# Tuning a minibinder against an archaeal SRPBCC family protein

The target is an SRPBCC family protein from Archaea, or possibly one domain of it.

Target sequence: MDPHLDGGASQRNVVTFTVEASRTVPYTVEQAWSVLDGFSDVAEWSNSIHRSWQEGDGPTTGIGAERGCELLPGRIVHERIVDYEQASHMRVEVSRSEGLPIASMITDYHVEADGPNATRVSGQASLELSLPPVLLKALQARLDAKLSERIEQAFADLEHELNRRFG

Starting binder sequence: MKLITREELEELAKGIEREDRREFVLKVMNRILDDGTEVTPEEVKELFKKFRENPKEYMINFGPYYPLLFDEDPDPEYFMKLLED

Modelled complex:
């Protein structure tokens, strides 16, 4: 038996990575939420996204809102809000990607009051990748670390945007 | 279980006819071995067989992970040339 493939029921060319991060920002829940809730505007504040746009004629936020995000030239993810509670949480699902070996990705964003003038923003992402087994074997620990660093950087970018809007 | 040697890796890579693609794949695979990942000759044979069958698909899989391995982005013009027929 190949130890690389000794994952039981998991598919050979798909692996799931879960990462999470949180940060307390000195802004109200409503202020923090307002940045996330500008769903198709994410490239205006996130340094890891080159361009973003609204897709379709549906809602601009809430369940069914859709956006495209070009992370790098030719590297596009298409995302949809699939669960939502105003000023509390949203779940974003990658419905399709181009130029990336993403089988699926779900990101949960939460905001929660942390005192009268502060908010804990947090996120959890589950990512499934379509990779050759040798790459999966080589990348698991690196990918966990790098994805965690990227989600933390996204929250740093969020705080910089809050400073710009409300600071 | 027998692990691949660097000599075996280089010999198997000769089946990748384009020199630029072969160099890129060897750079990635040597980095994976440098990190201590246990890789067998059978795994490399299967990977390179799939690479020969669908080179564009497998270059796409290597490209996004290059920064994770090397802490730098590949030259985008160089990488796009690897994808061209």
């Amino acid at each position: 038996m190949d130890p690389h493939l000794d994952g039981g029921a998991s598919q050979r060319n798909v692996v799931t990575f879960t990462v999470e991060a949180s940060r307390t920002v000195p802004y109200t829940v409503e202020q923090a939420w307002s940045v996330l809730d500008g769903f198709s505007d994410v490239a205006e504040w996130s340094n890891s996204i080159h361009r973003s746009w609204q897709e379709g004629d549906g809602p601009t936020t809430g369940i069914g809102a859709e956006r495209g995000c070009e992370l790098l030239p030719g590297r596009i993810v298409h995302e949809r809000i699939v669960d939502y509670e105003q000023a509390s949480h949203m779940r974003v699902e990658v419905s399709r990607s181009e130029g990336l070996p993403i089988a699926s990705m779900i990101t949960d964003y939460h905001v929660e009051a942390d005192g009268p003038n502060a908010t804990r923003v947090s996120g959890q992402a589950s990512l499934e990748l379509s990779l050759p087994p040798v790459l999966l074997k080589a990348l698991q620990a690196r990918l966990d670390a790098k994805l965690s660093e990227r989600i933390e950087q996204a929250f740093a970018d969020l705080e910089h945007e809050l400073n710009r809007r409300f600071g | 279980m027998k692990l691949i040697t660097r000599e075996e890796l280089e010999e198997l890579a000769k089946g990748i006819e384009r020199e630029d693609r072969r160099e890129f794949v060897l750079k990635v695979m040597n980095r994976i071995l440098d990190d201590g990942t246990e890789v067998t000759p059978e795994e490399v044979k299967e990977l390179f067989k799939k690479f020969r069958e669908n080179p564009k698909e497998y270059m796409i899989n290597f490209g996004p992970y290059y920064p994770l391995l090397f802490d730098e982005d590949p030259d985008p013009e160089y990488f796009m040339k690897l994808l061209e027929d």

Every structure and outcome here is a computed prediction, and none rests on a measurement.

## Helix 4 and the target's nonpolar surface

Q: What does the swap I60->H, in helix 4 of the binder, do to the starting design?

A: Predicted binding stays about the same, so the start remains the running best. Isoleucine rests against G99 in a target loop, and histidine does likewise. Glycine has no side chain to fit around, which may be why a polar ring serves as well as a branched hydrocarbon.

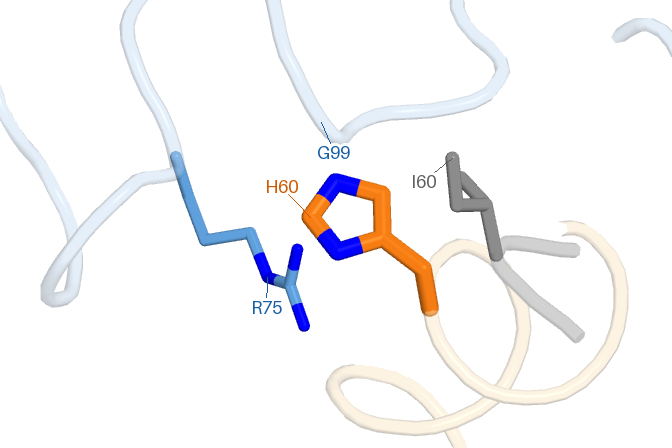
The binder swap I60->H near target R75 and G99, with the old side chain in gray, the new one in orange and target residues in blue. Here and below, any dashes link polar atoms that lie close in one sampled model; the text goes by what most predictions agree on, which may be fewer bonds.

Q: Further along the same helix, how does P64->F fare?

A: The modelled interaction gets stronger, and this design becomes the running best. Proline lay against target R75, whereas phenylalanine reaches a nonpolar patch formed by target P101, L129 and L143. Burying an aromatic ring there is a likely source of the gain.

The whole binder also shifts. Its I60 gains target L100, its N61 meets target L131, and its Y65 trades target P101 and L129 for L135. A backbone hydrogen bond between binder L68 and target R142 is lost. The outcome reflects this entire rearrangement.

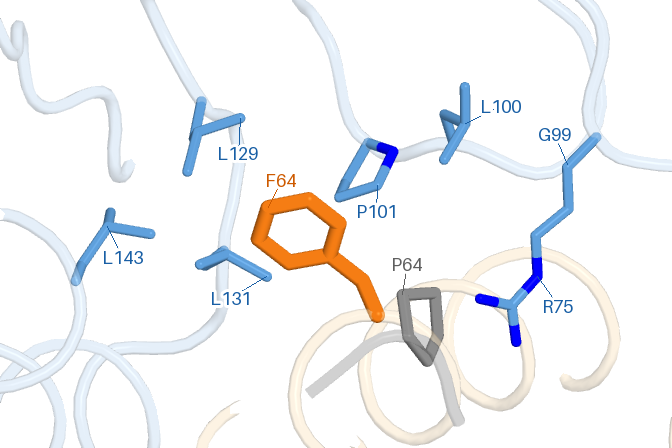
P64->F with target residues including R75, P101, L129 and L143.

## Helix 2, the loops and position 60

Q: What comes of M29->L in the binder's helix 2?

A: The design is predicted to bind about as well as the running best, and the swap is dropped. Both side chains only graze target V134, so exchanging one nonpolar residue for another alters little that the target touches.

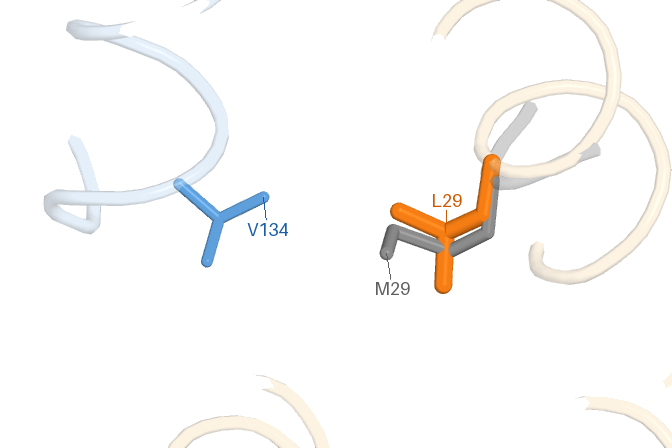
M29->L beside target V134.

Q: How does D71->E, which lengthens an acidic side chain in a binder loop, affect the interaction?

A: The modelled interaction holds steady, and D71 stays. Either acid forms a salt bridge, a pairing of opposite charges, with target K146. The long, flexible lysine can probably adjust to the difference in reach.

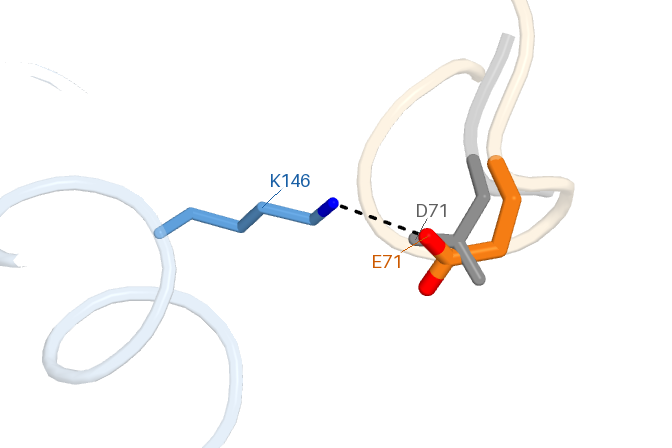
D71->E beside target K146.

Q: What happens when V39->E puts a charge in the loop after binder helix 2?

A: The swap is computed to be roughly neutral and is not kept. Glutamate leans on target V134 as valine did, presumably through the nonpolar stem of its side chain. Nearby, binder L47 gains contact with target V134 and L135, while binder T37 loses target K137.

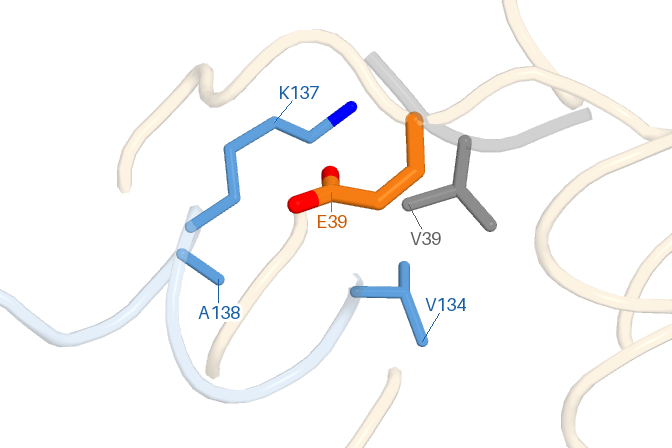
V39->E with target V134, K137 and A138.

Q: Back at binder position 60, what is the effect of I60->V?

A: Predicted affinity hardly moves, so isoleucine stays. Valine is one carbon smaller but still reaches target G99 and L100, which suggests that the extra carbon does little work. Binder L47 also picks up target V134, to no evident benefit.

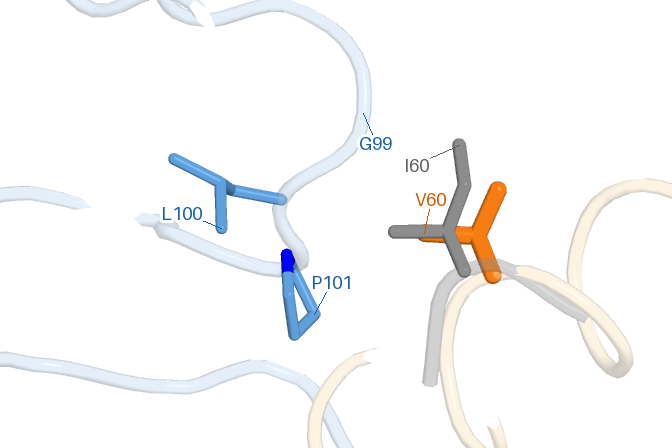
I60->V with target G99, L100 and P101.

Q: How does a design with both I32->S and I60->T compare?

A: It is predicted to bind much like the running best, and neither swap is carried forward. In helix 2, binder I32 sat against target A138, while serine only brushes target L135. Threonine at 60 keeps target G99 and L100 and adds P101.

Elsewhere, binder L68 regains its backbone hydrogen bond to target R142, and binder D73 forms a salt bridge with target R75. Binder T37 and D71 lose target K137 and K146, respectively. Gains and losses may cancel, but the effect of each swap cannot be separated.

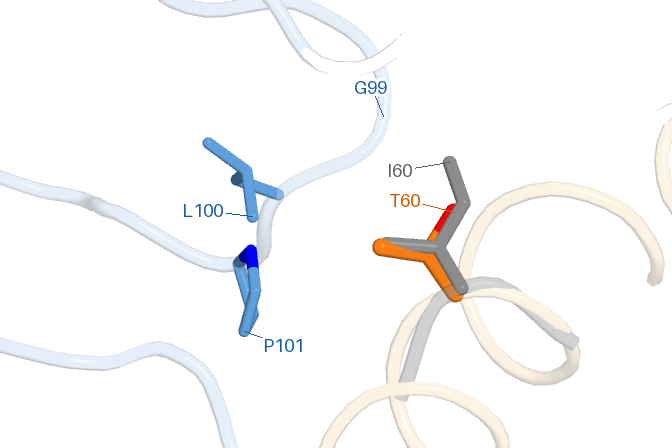
I60->T with target G99, L100 and P101.

## Helix 4 and the flanking contacts

Q: What follows from pairing P67->E in helix 4 with D73->P in the next binder loop?

A: This design is predicted to bind more tightly, and both swaps enter the running best. Proline at 67 made only glancing contact with target K146 and R150, whereas glutamate forms a salt bridge with target R75. Binder position 73 touches target L72 before and after.

Binder L47 gains target V134 and L135, while binder Y58, I60 and N61 lose target P132, L100 and L131, respectively. An acid plausibly suits this positively charged side of the site, and proline may stiffen the loop, but this design alone cannot assign credit to either.

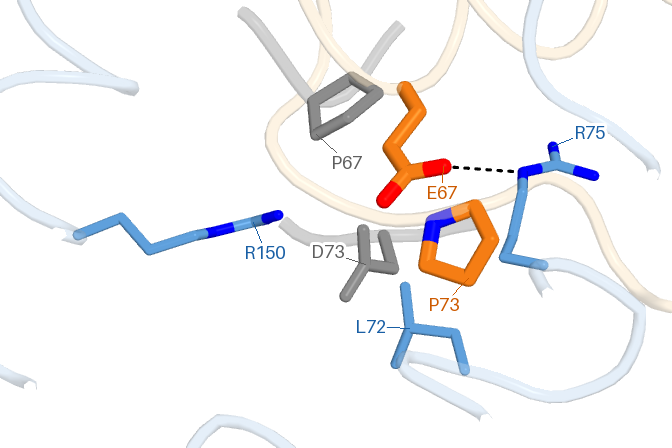
P67->E and D73->P with target L72, R75 and R150.

Q: In helix 4, what does Y65->A do?

A: The swap is computed to be favorable, giving a new running best. Tyrosine contacted target L131, L135 and L139, and alanine keeps L135 and L139 with just a methyl group. Meanwhile binder Y58, I60 and N61 recover target P132, L100 and L131, although binder L47 loses target L135 and binder F64 loses target L100.

One reading is that tyrosine is too bulky for this spot, and a small side chain lets the rest of the helix settle against the target. A residue can touch less of the target and still help its neighbors fit.

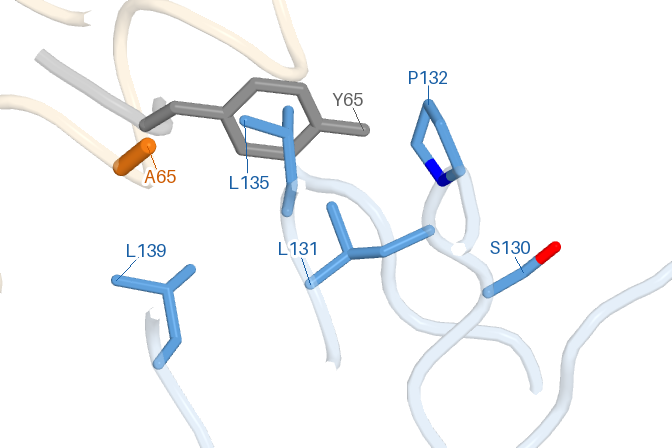
Y65->A with target residues including L131, L135 and L139.

Q: With alanine now at 65, how does I60->V turn out?

A: Once again the modelled interaction is about unchanged, and I60 remains. Both residues lie against target G99 and L100. The position appears as tolerant as it was before the nearby swaps.

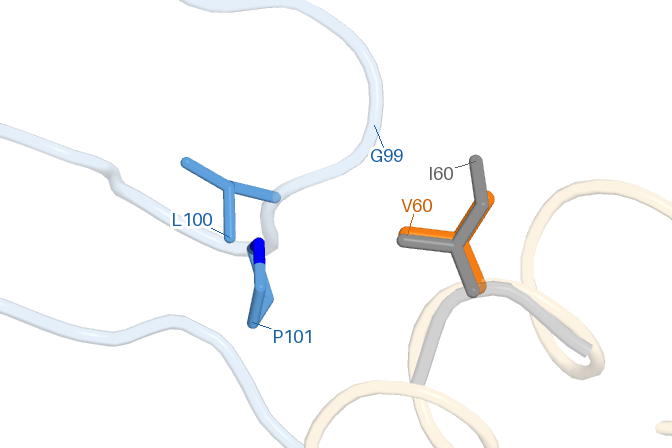
I60->V beside target G99, L100 and P101.

Q: What is the result of T37->S in the loop after binder helix 2?

A: Predicted binding is similar, so the running best keeps threonine. That residue touches target K137 and A138, while serine, lacking the methyl group, only skims A138. These threonine contacts seem to contribute little.

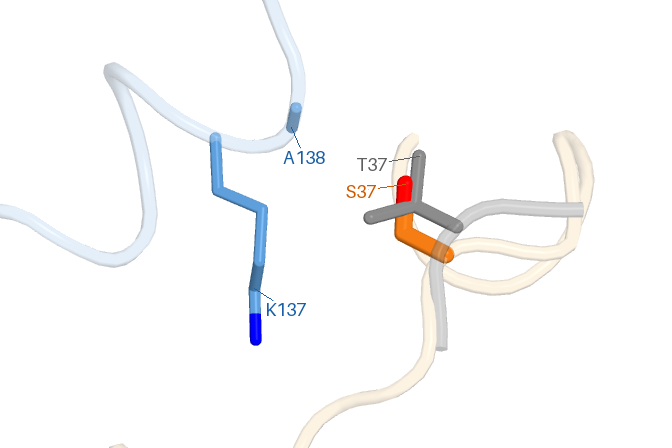
T37->S with target K137 and A138.

Q: How does the design respond when F64->Y adds a hydroxyl to the ring?

A: It is expected to bind about equally well, and F64 is retained. Tyrosine keeps the ring's contacts with target P101, L129, L131 and L143 and also reaches L100. The aromatic ring that both residues share is probably what matters here.

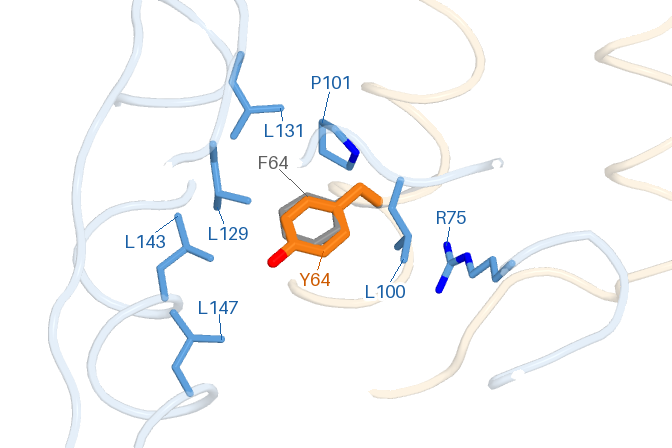
F64->Y with target residues including L100, P101, L129, L131 and L143.

## The edge around target G74 and R75

Q: What do D71->L and P74->D do together in the loop after binder helix 4?

A: The pair is computed to make little difference and is set aside. Leucine gives up the salt bridge to target K146 and finds no lasting partner. Aspartate at 74 forms a salt bridge with target R75, which proline had scarcely reached.

Binder F79 also meets target R75, but binder G63 loses its backbone hydrogen bond to that arginine, and binder P73 leaves target L72. The new salt bridge may offset the lost one, or both may matter little.

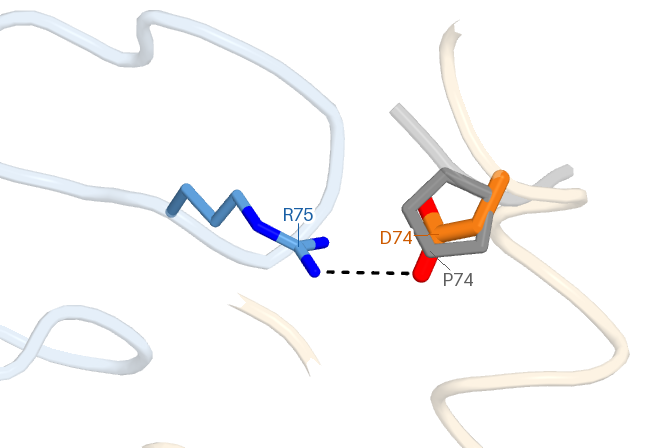
The binder swap P74->D beside target R75.

Q: What about M80->K in the binder's helix 5?

A: Predicted affinity stays level, and methionine is kept. It rests against target G74, whereas lysine has no consistent contact with the target. Since the loss has no clear cost, this contact is probably peripheral.

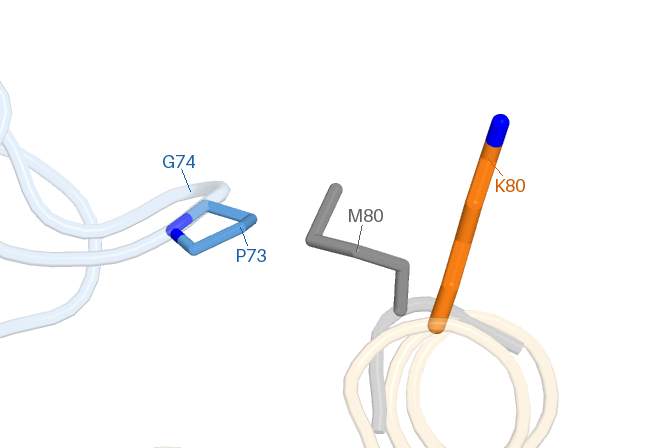
M80->K with target P73 and G74.

## Facing target L135 and L139

Q: What happens with A65->I in binder helix 4?

A: The modelled interaction gets weaker, so alanine stays. Isoleucine touches target L135 and L139 just as alanine does, but its neighbors change. Binder F64 loses target L143 while gaining L100, and binder L69 loses target L139. The branched side chain may crowd the interface and nudge the helix out of position.

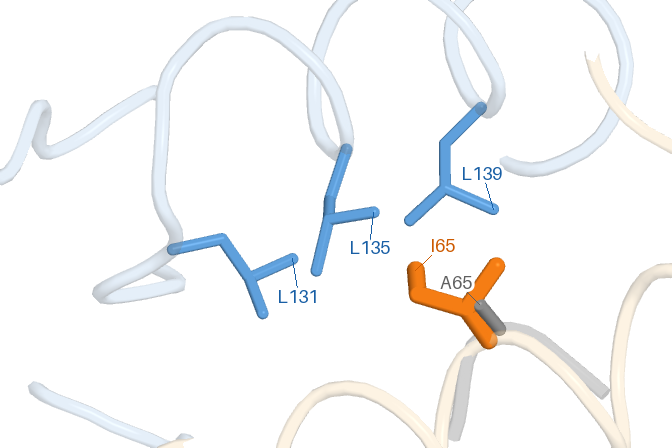
A65->I with target L131, L135 and L139.

Q: Leucine branches further from the backbone, so how does A65->L compare with the running best?

A: This design is also predicted to bind more weakly and is not kept. Leucine adds target L131 to alanine's contacts, and binder F64 gains target L139. Yet binder F64 again loses target L143, and binder L69 again loses target L139.

Leucine generally suits helices well, so poor helix formation is an unlikely explanation. With tyrosine, isoleucine and leucine all trailing alanine, limited room is the simplest inference.

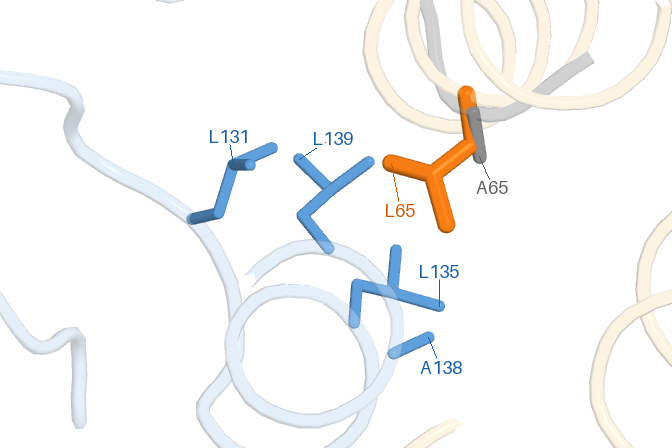
A65->L with target L131, L135, A138 and L139.

## The target segment from L72 to R75

Q: What does P73->D, which restores the binder's starting residue, do now?

A: Predicted binding is essentially the same, and proline stays in the running best. Either residue touches target L72, though with aspartate binder G63 loses its backbone hydrogen bond to target R75. Because this undoes half of the earlier paired swap at no clear cost, P67->E probably supplied most of that gain.

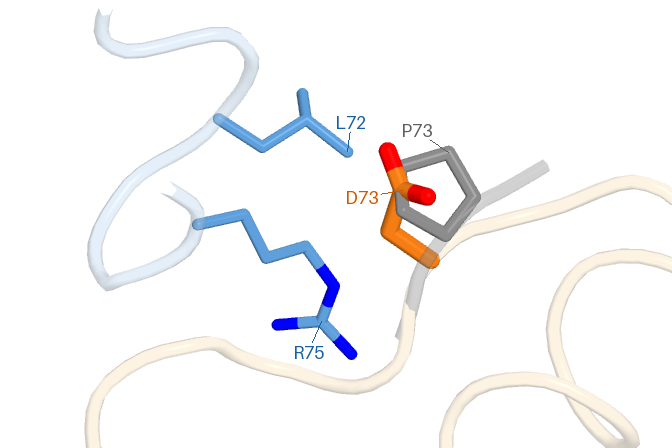
The binder swap P73->D with target L72 and R75.

Q: How does M80->H fare in helix 5?

A: The modelled interaction is neither clearly stronger nor weaker, and the running best stands. Histidine, like lysine, gives up methionine's contact with target G74 without a stable replacement. Binder F64 gains target L100. The result supports the view that position 80 contributes little.

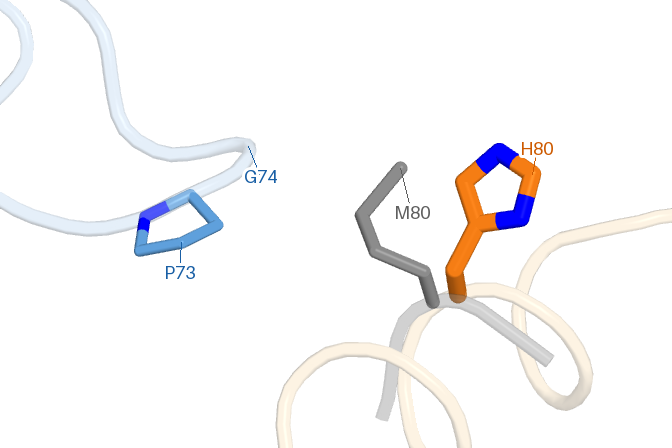
M80->H with target P73 and G74.

## The whole interface

The best design overall carries P64->F, Y65->A, P67->E and D73->P. It is predicted to bind far better than the start, and its interface is modelled with confidence.

Final binder sequence: MKLITREELEELAKGIEREDRREFVLKVMNRILDDGTEVTPEEVKELFKKFRENPKEYMINFGFAYELLFDEPPDPEYFMKLLED

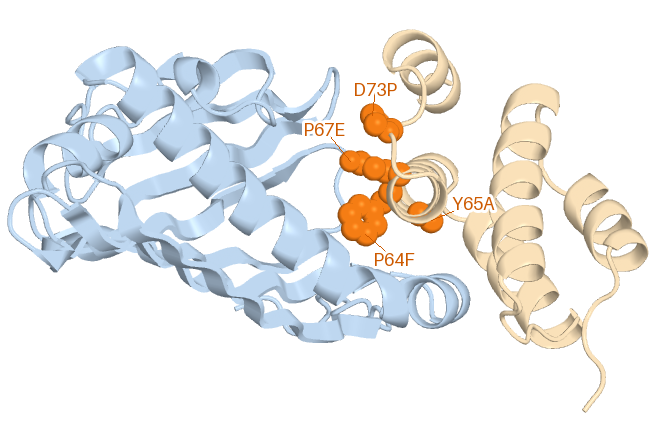
The final complex, with the target in pale blue, the binder in pale orange and the side chains that differ from the start as orange spheres.

The predictions favor a binder whose helix 4 fits closely against the target's leucine-rich surface. They favor an aromatic ring at binder position 64, either phenylalanine or tyrosine, among target P101, L129, L131 and L143. Next to it, position 65 does best with a small alanine facing target L135 and L139. Glutamate appears to suit position 67, where it pairs with target R75 and R150 in the final model.

Around these, binder F62, L68 and L69 extend the nonpolar contact, while binder D35, E43 and D71 pair with target R142, K137 and K146. Of these binder residues only D71 is varied, so the importance of the others is inferred from the structure alone. Binder positions 29, 37, 39, 60, 73 and 80 tolerate the swaps tried.

The predictions argue against proline at 64 and probably at 67, and against bulky residues at 65, even nonpolar ones that seem to match the target's chemistry.